Notes on a two-helix minibinder for a Sel1 repeat protein

The surface covered here is a mostly helical face of the target, floored by leucine, proline and tryptophan. A histidine and an arginine lie along one side, and a loop at the edge carries a phenylalanine and an aspartate. The target is a Sel1 repeat family protein from Sphingomonadales, and the sequence shown may be one domain of it. Sel1 repeats are short helical units that stack side by side.

Target sequence: MNPAKAEALYLRALKIREDRRGGLWLPIMWHLALRRHADAMIELADWLSHDNRLDAFGRCADAFSAAGLYRRAFRAGDARAAQHLAMSCFNRNDMAGYRHWLKLGAKAGDPEAVTELSYFETRLPHGAARAIGRARPRQKRDWV

The binder is a 72-residue minibinder whose two main helices, helix 1 and helix 2, lie against that face.

Starting design: DDDDEDDEELIRAILRSALKSFKKAKRLKKKGKMSDHNFKIIKMLMIPMISDLITANGLEDFIAVYREIYIN

The two are predicted to dock like this:
Amino acid sequence: MNPAKAEALYLRALKIREDRRGGLWLPIMWHLALRRHADAMIELADWLSHDNRLDAFGRCADAFSAAGLYRRAFRAGDARAAQHLAMSCFNRNDMAGYRHWLKLGAKAGDPEAVTELSYFETRLPHGAARAIGRARPRQKRDWV
Amino acid sequence: DDDDEDDEELIRAILRSALKSFKKAKRLKKKGKMSDHNFKIIKMLMIPMISDLITANGLEDFIAVYREIYIN
Repeated sequence: MNPAKAEALYLRALKIREDRRGGLWLPIMWHLALRRHADAMIELADWLSHDNRLDAFGRCADAFSAAGLYRRAFRAGDARAAQHLAMSCFNRNDMAGYRHWLKLGAKAGDPEAVTELSYFETRLPHGAARAIGRARPRQKRDWV
Repeated sequence: DDDDEDDEELIRAILRSALKSFKKAKRLKKKGKMSDHNFKIIKMLMIPMISDLITANGLEDFIAVYREIYIN
């Protein structure tokens, strides 16, 4: 697909969502996501993740689950996509995966991932932190 | 009105995008690159929106889109 045409279509989809036209933006975002448009992958993944009733988060290996879309968007350069994958690990009590994805996001330039990684090191009990990493955790802060 | 003409062109773009996306998803599913679960979610999301668009706007030339998605 022509990149300029793809971007114009993406902006139209955002306008539809802003105008709250009953989800009509989703077929457009789907079309673009299937064709490697990174921002459309994020928009579709966000929508799938928001509706837990559908159990649509899935696994990274499922390329068009929310998890798969976030991983593909991260590989396409969206550093913030790693936070969604980290949160999925956190919710499954996979703290090694949580730390792993936060580190990847931070290395890719996501300042929120840097902050969350620091808070993670202070929120875990000392023994649990050592089990999933080799760096000494920081002390827990007042926010959890 | 110019907004009304833009709206019809936009609705047609949405329907074309939906058809292309569904066809690609079917190919990905046959190749094992899309799970049955995720394909079902896609289908559930697209059918009502496409049906509503066709019905509300009298877009008979897009009945083939609806049949392709609903039947398959």

Structures and effects alike are computed, not measured: each effect comes from comparing how a structure prediction model scores the interfaces. Whether any candidate really binds is unknown.

In the starting model, binder residues I14, M49 and L53 cover the target's nonpolar patch around L24, L26, P27 and I28. S17 touches target H31, L28 and M34 meet target F64, and I41 sits on target A56. Each candidate below is compared with the incumbent, the best design so far.

1. The first candidate combines D7N + I11Y + I14L + I42V. It is predicted to bind better than the starting design and becomes the incumbent, carrying all four replacements forward. On helix 1, D7 only grazes target R21, while N7 hydrogen-bonds to R12. I11 has no steady contact, but Y11 reaches L24. L14 keeps P27 and I28 and trades L24 for H31. On helix 2, position 42 moves from W30 to F64. The whole pose shifts, so the gain can't be assigned to any one replacement.

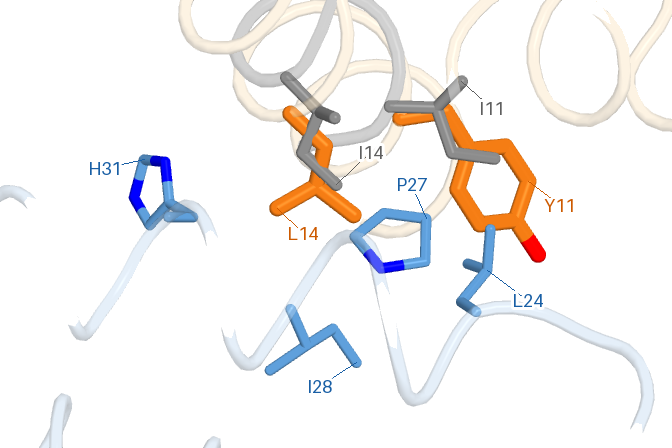
Close-up of I14L and I11Y near target residues L24, P27, I28 and H31 (blue), with old side chains in gray, new ones in orange, and the old binder laid onto the new pose. Throughout, dashed lines are the polar contacts of just the one model drawn; the text follows the consensus of the predictions, so the two can differ.

2. L53F changes a residue in the later part of helix 2. The candidate underperforms the incumbent in silico, so L53 stays. L53 rests on target L24 and P27, whereas the model finds no reliable placement for F53. A likely reason is size: the bulky aromatic ring may not fit where leucine does.

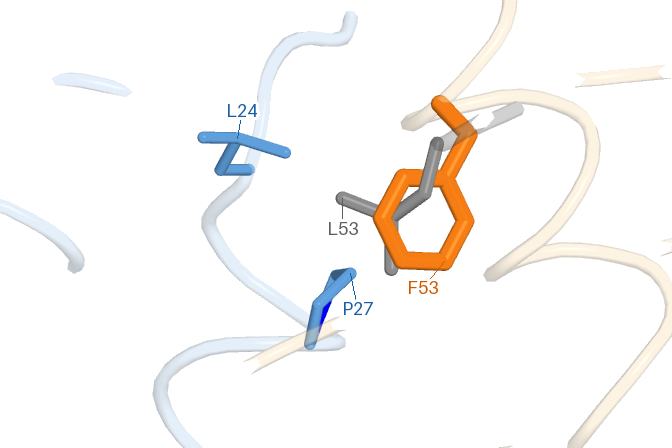
Close-up of L53F with target residues L24 and P27.

3. Y11E puts an acid on helix 1 in place of the tyrosine. It is predicted to bind worse, and the incumbent keeps Y11. Both side chains touch target L24, and elsewhere N38 and D52 even pick up contacts. The probable cost is polarity, since a charged group gains little from sitting against a leucine.

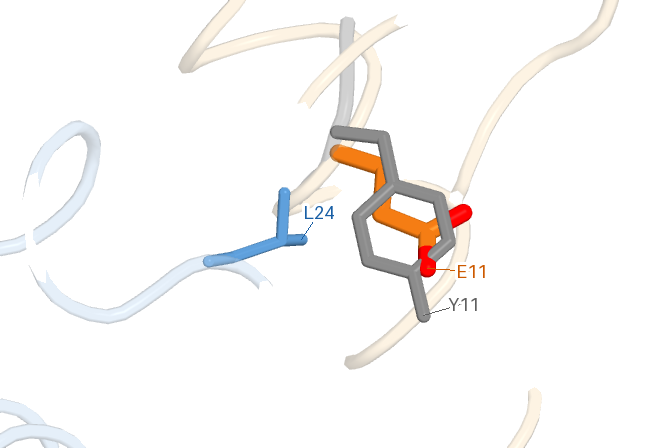
Close-up of Y11E with target residue L24.

4. L14I swaps one aliphatic residue for another of the same size in the middle of helix 1. Even so, the candidate is predicted to bind worse, and L14 remains. Both versions touch P27, I28 and H31 on the target, so the contacts at this position don't explain the drop. Elsewhere, S21 gains L34, while H37 loses its hydrogen bond to the backbone of D55.

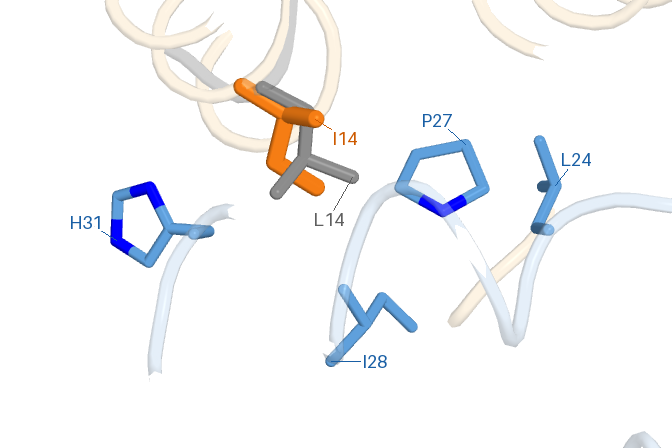
Close-up of L14I with target residues L24, P27, I28 and H31.

5. S17R + V42N + M46F + L53I spans both helices. This candidate is predicted to bind far worse, and none of the four is kept. In the incumbent, S17 hydrogen-bonds to target H31 and R35, V42 meets F64, M46 meets W30, and L53 covers L24 and P27. None of the new side chains is placed with confidence. R17 would bring positive charge close to R35, a plausible problem, but the group can't show how much each replacement matters.

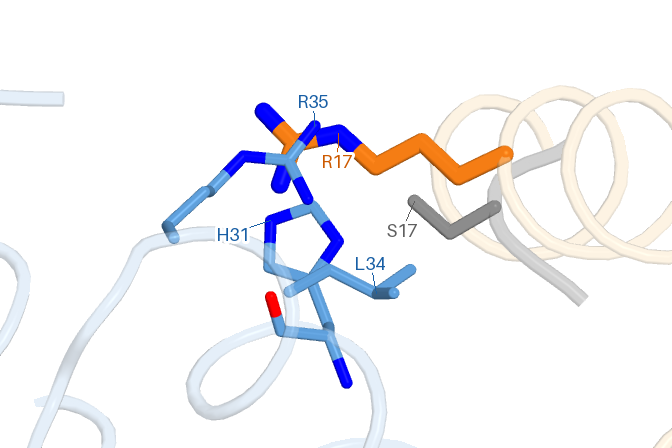
Close-up of S17R, laid onto the earlier design's pose, with target residues H31, L34 and R35.

6. M49Y alters the middle of helix 2, where the binder faces target L26, P27 and W30. The candidate underperforms by a wide margin in silico, and M49 stays. M49 touches all three of those residues; Y49 has no dependable position in the model. The larger, stiffer ring, with its polar hydroxyl, probably suits this nonpolar spot poorly.

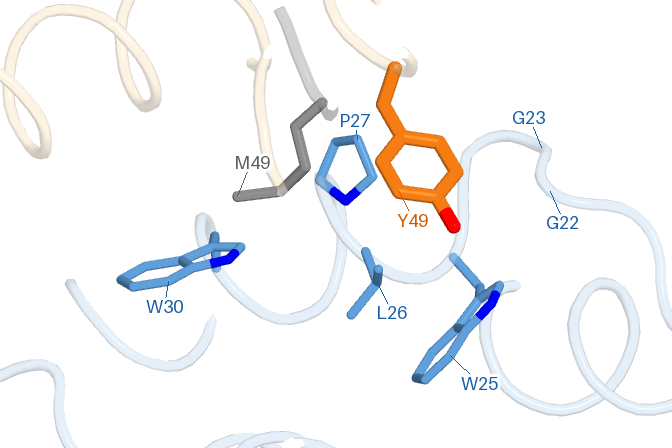
Close-up of M49Y with target residues G22, G23, W25, L26, P27 and W30.

7. M49I tries a branched aliphatic side chain at the same position. It outperforms the incumbent by a wide margin in silico and replaces it, so I49 is carried forward. I49 touches the same L26, P27 and W30 as methionine did. The direct contacts therefore don't account for the size of the gain, though isoleucine's more compact, less flexible side chain may help. Elsewhere, S21 gains L34, I41 gains L48, and N38 gains a hydrogen bond to the backbone of F64.

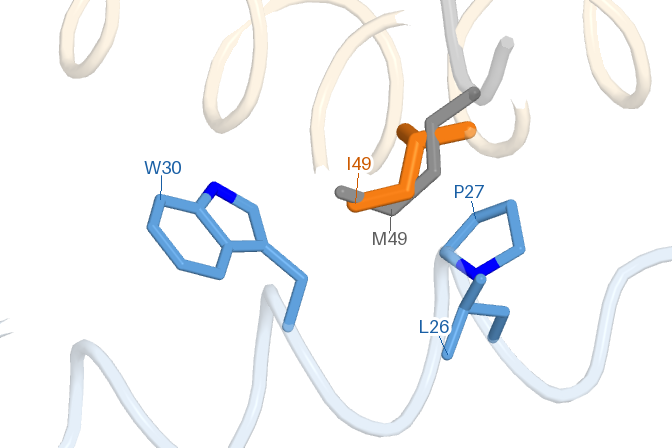
Close-up of M49I with target residues L26, P27 and W30.

8. S17D places an acid in the middle of helix 1. The candidate is predicted to bind better and becomes the incumbent, with D17 carried forward. S17 hydrogen-bonds to target H31 and R35. D17 keeps the bond to H31, packs against L34 and forms a salt bridge with R35. Opposite charges offer a natural explanation. The surroundings change too: S21, A25 and L45 now meet F64, while S35 and N38 lose hydrogen bonds in the loop region.

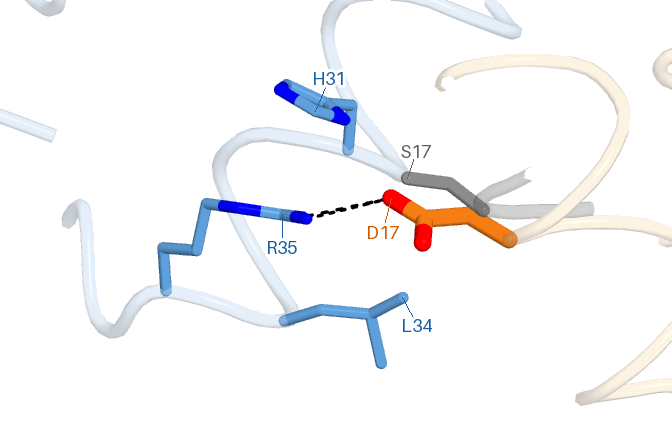
Close-up of S17D with target residues H31, L34 and R35.

9. L53V shortens the side chain at position 53. It is predicted to bind about as well as the incumbent, which keeps L53. Valine still covers target L24 and P27, so the smaller nonpolar group seems to do much the same job. Small changes elsewhere go both ways: Y11 regains L24, while A25 loses F64 and M44 loses A56.

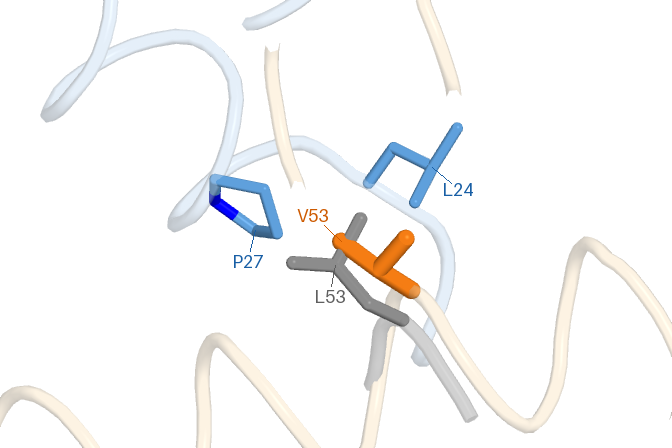
Close-up of L53V with target residues L24 and P27.

10. A25D + P48A + D52F + L53K changes one residue on helix 1 and three on helix 2. The candidate is predicted to bind far worse, and the incumbent stands. In the incumbent, A25 touches target F64, P48 touches W47, D52 touches P27, and L53 covers L24 and P27. All four contacts lose a confident placement. Charge at positions 25 and 53, both facing nonpolar residues, is a reasonable suspect, but the replacements aren't separated.

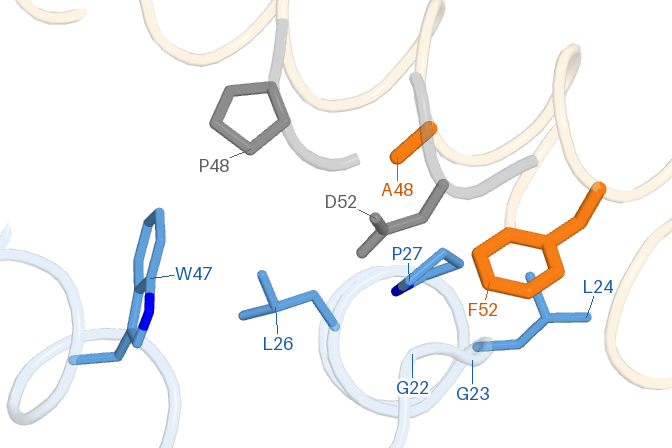
Close-up of D52F and P48A, laid onto the earlier design's pose, with target residues G22, G23, L24, L26, P27 and W47.

11. L14V + D17A + K40L + I49F removes two charged side chains and resizes two nonpolar ones. It underperforms the incumbent heavily in silico, and nothing carries over. The incumbent has salt bridges from D17 to target R35 and from K40 to D55, with L14 and I49 on the nonpolar patch. None of the replacements is confidently placed. Neither A17 nor L40 can form a salt bridge, which probably contributes, though the group hides each share.

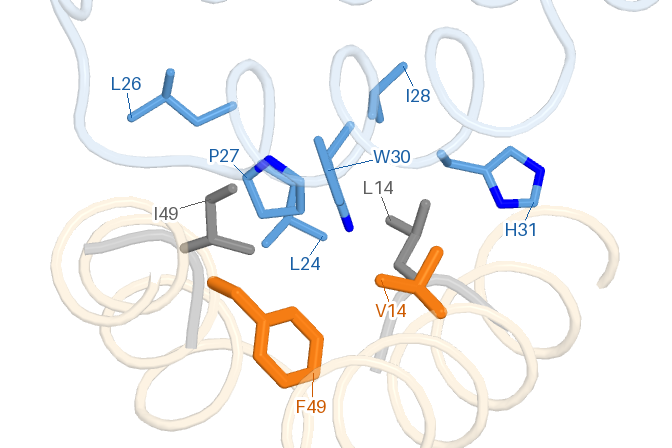
Close-up of L14V and I49F, laid onto the earlier design's pose, with target residues L24, L26, P27, I28, W30 and H31.

12. D17E + S21F + A25F + D52T adds two aromatic rings to helix 1. The candidate is predicted to bind worse, so the incumbent remains. E17 keeps the hydrogen bond to H31 and the salt bridge with R35 but leaves L34 for W30. F21 gains L34 yet loses S21's hydrogen bond to W30. F25 still meets F64, and T52 touches G23 and L24 as well as P27. Meanwhile L10 loses L9, and L14 loses L24 and I28. The added bulk may disturb that packing, but no single replacement can be blamed.

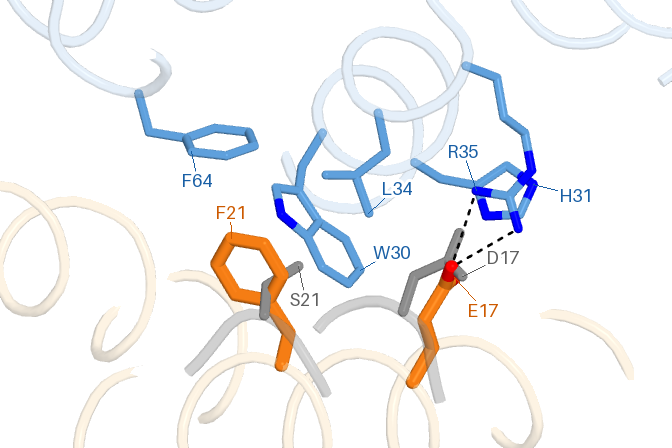
Close-up of D17E and S21F with target residues W30, H31, L34, R35 and F64.

13. D17Q + S21N + N38W + P48Q is another mixed group. It is predicted to bind far worse, and none of it is kept. Q17 holds the hydrogen bond to H31 but loses L34 and, being neutral, the salt bridge with R35. N21 keeps only its packing on W30. W38 gives up a hydrogen bond to D62 for packing on D62 and F64, and Q48 adds L26 to W47. K40 also loses its salt bridge with D55. The lost charge pairing is a likely part of the cost, not a proven one.

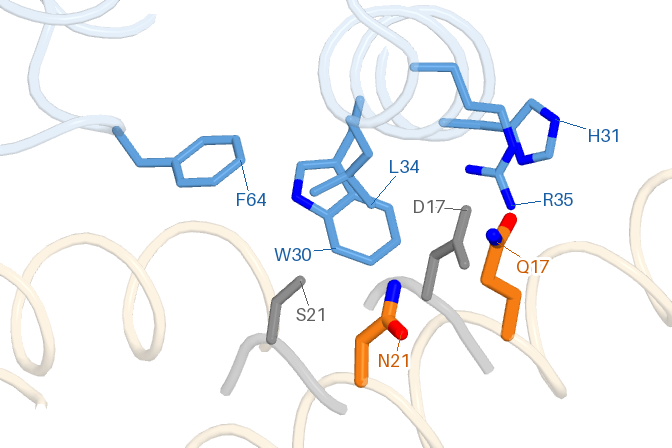
Close-up of D17Q and S21N with target residues W30, H31, L34, R35 and F64.

14. M44S puts a short polar side chain on helix 2. The candidate underperforms in silico, leaving M44 in place. M44 packs against target R53 and A56; S44 makes only slight contact with W47, L48 and R53. The smaller residue probably leaves nonpolar surface uncovered. K40 also loses its salt bridge with D55.

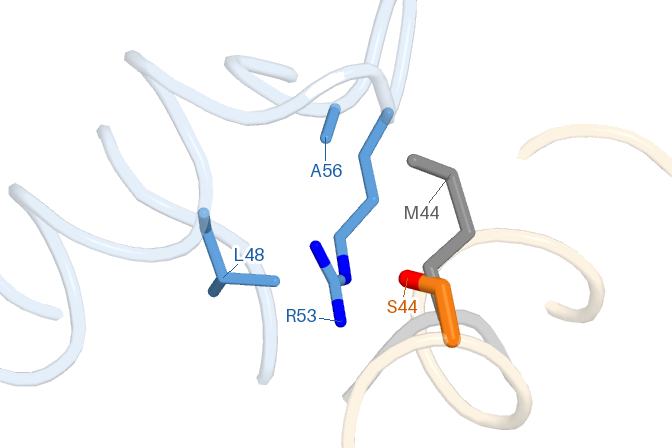
Close-up of M44S with target residues L48, R53 and A56.

15. A18M enlarges a small residue on helix 1. It is predicted to bind worse, and the incumbent keeps A18. The alanine just grazes target W30, and the methionine packs against it fully. The extra bulk may upset the fit nearby: L14 loses L24, I41 loses S65, and K40 loses its salt bridge with D55.

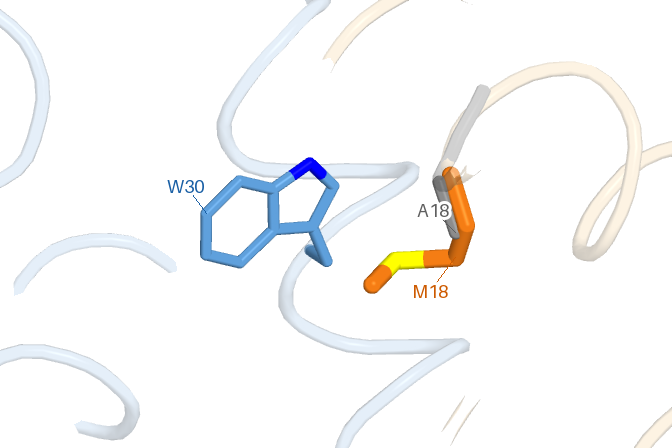
Close-up of A18M with target residue W30.

16. I41K introduces a positive charge on helix 2. The candidate is predicted to bind far worse, so I41 stays. I41 packs against target A56 and S65, while K41 holds no steady contact. A charged side chain is a poor substitute for a nonpolar one here. H37 and K40 also lose their polar links to D55, and M44 loses A56.

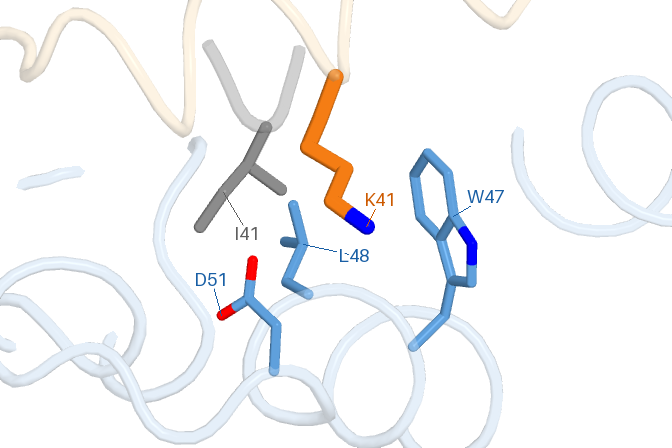
Close-up of I41K, with the old binder laid onto the new pose, and target residues W47, L48 and D51.

17. A13Q lengthens a side chain on helix 1. It performs on a par with the incumbent in silico, and A13 is retained. A13 hardly meets target H31, whereas Q13 packs against it. That added contact brings no predicted benefit, perhaps because a flexible polar side chain gains little there.

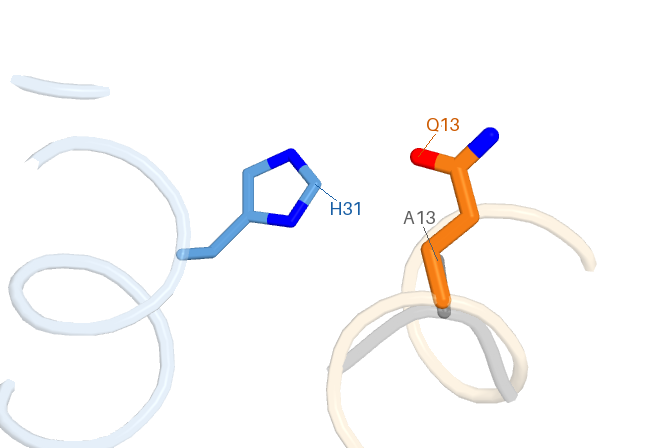
Close-up of A13Q with target residue H31.

18. Y11W exchanges one aromatic residue for another. The candidate is predicted to bind about as well as the incumbent, which keeps Y11. Both rings make only light contact with target L24, which fits the lack of change.

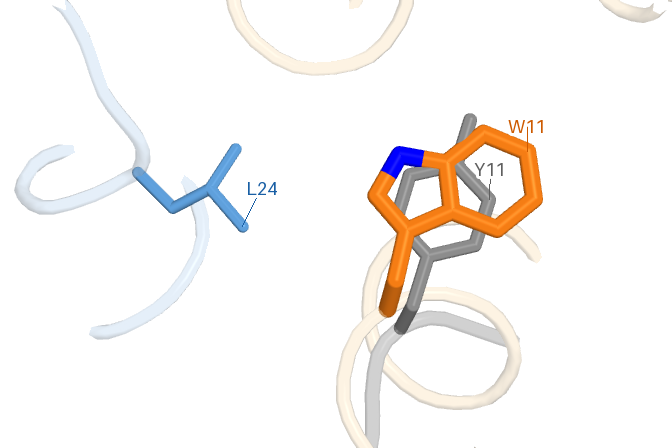
Close-up of Y11W with target residue L24.

The best design overall is the incumbent from candidate 8. It carries D7N + I11Y + I14L + S17D + I42V + M49I and is predicted to bind far better than the starting design.

Best design: DDDDEDNEELYRALLRDALKSFKKAKRLKKKGKMSDHNFKIVKMLMIPIISDLITANGLEDFIAVYREIYIN

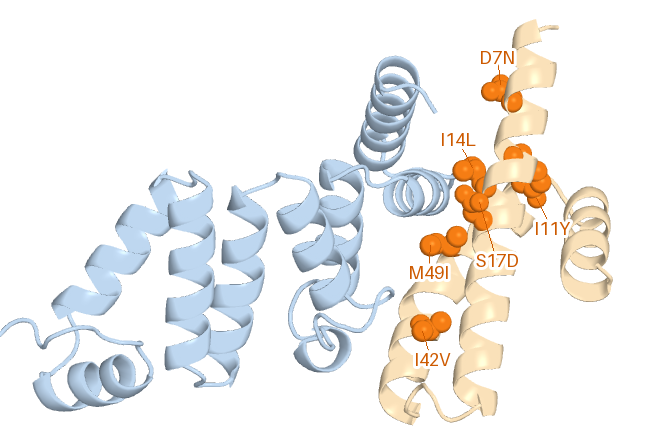
The whole complex, with the target in pale blue, the binder in pale orange, and the side chains that differ from the starting design as orange spheres.

What this target wants from a binder

The predictions favor a close-fitting nonpolar core against target L24, L26, P27, I28 and W30. Position 49 matters most among the single replacements: isoleucine is strongly preferred to methionine, and tyrosine does badly. Position 14 favors leucine over isoleucine, for reasons the contacts don't reveal. Position 53 accepts leucine or valine but not phenylalanine.

Further along helix 2, the predictions favor isoleucine over lysine at position 41 and methionine over serine at 44, where the binder covers target A56 and its neighbors.

Charge helps where it has a partner. Aspartate at position 17, facing target H31 and R35, is favored over serine. Glutamate, glutamine, alanine and arginine there appear only in losing groups, so their own effects remain uncertain. K40, opposite target D55, looks worth keeping, but its replacement was also tested only in a group.

At the edges, position 11 takes tyrosine or tryptophan but not glutamate, position 13 tolerates alanine or glutamine, and position 18 is better small. Positions 21, 25, 38, 48 and 52 changed only in groups, so they support no firm rule.

What to avoid, on these predictions, is unpaired charge against the nonpolar surface and extra bulk where the fit is already close. A new contact alone is no guarantee of a better design.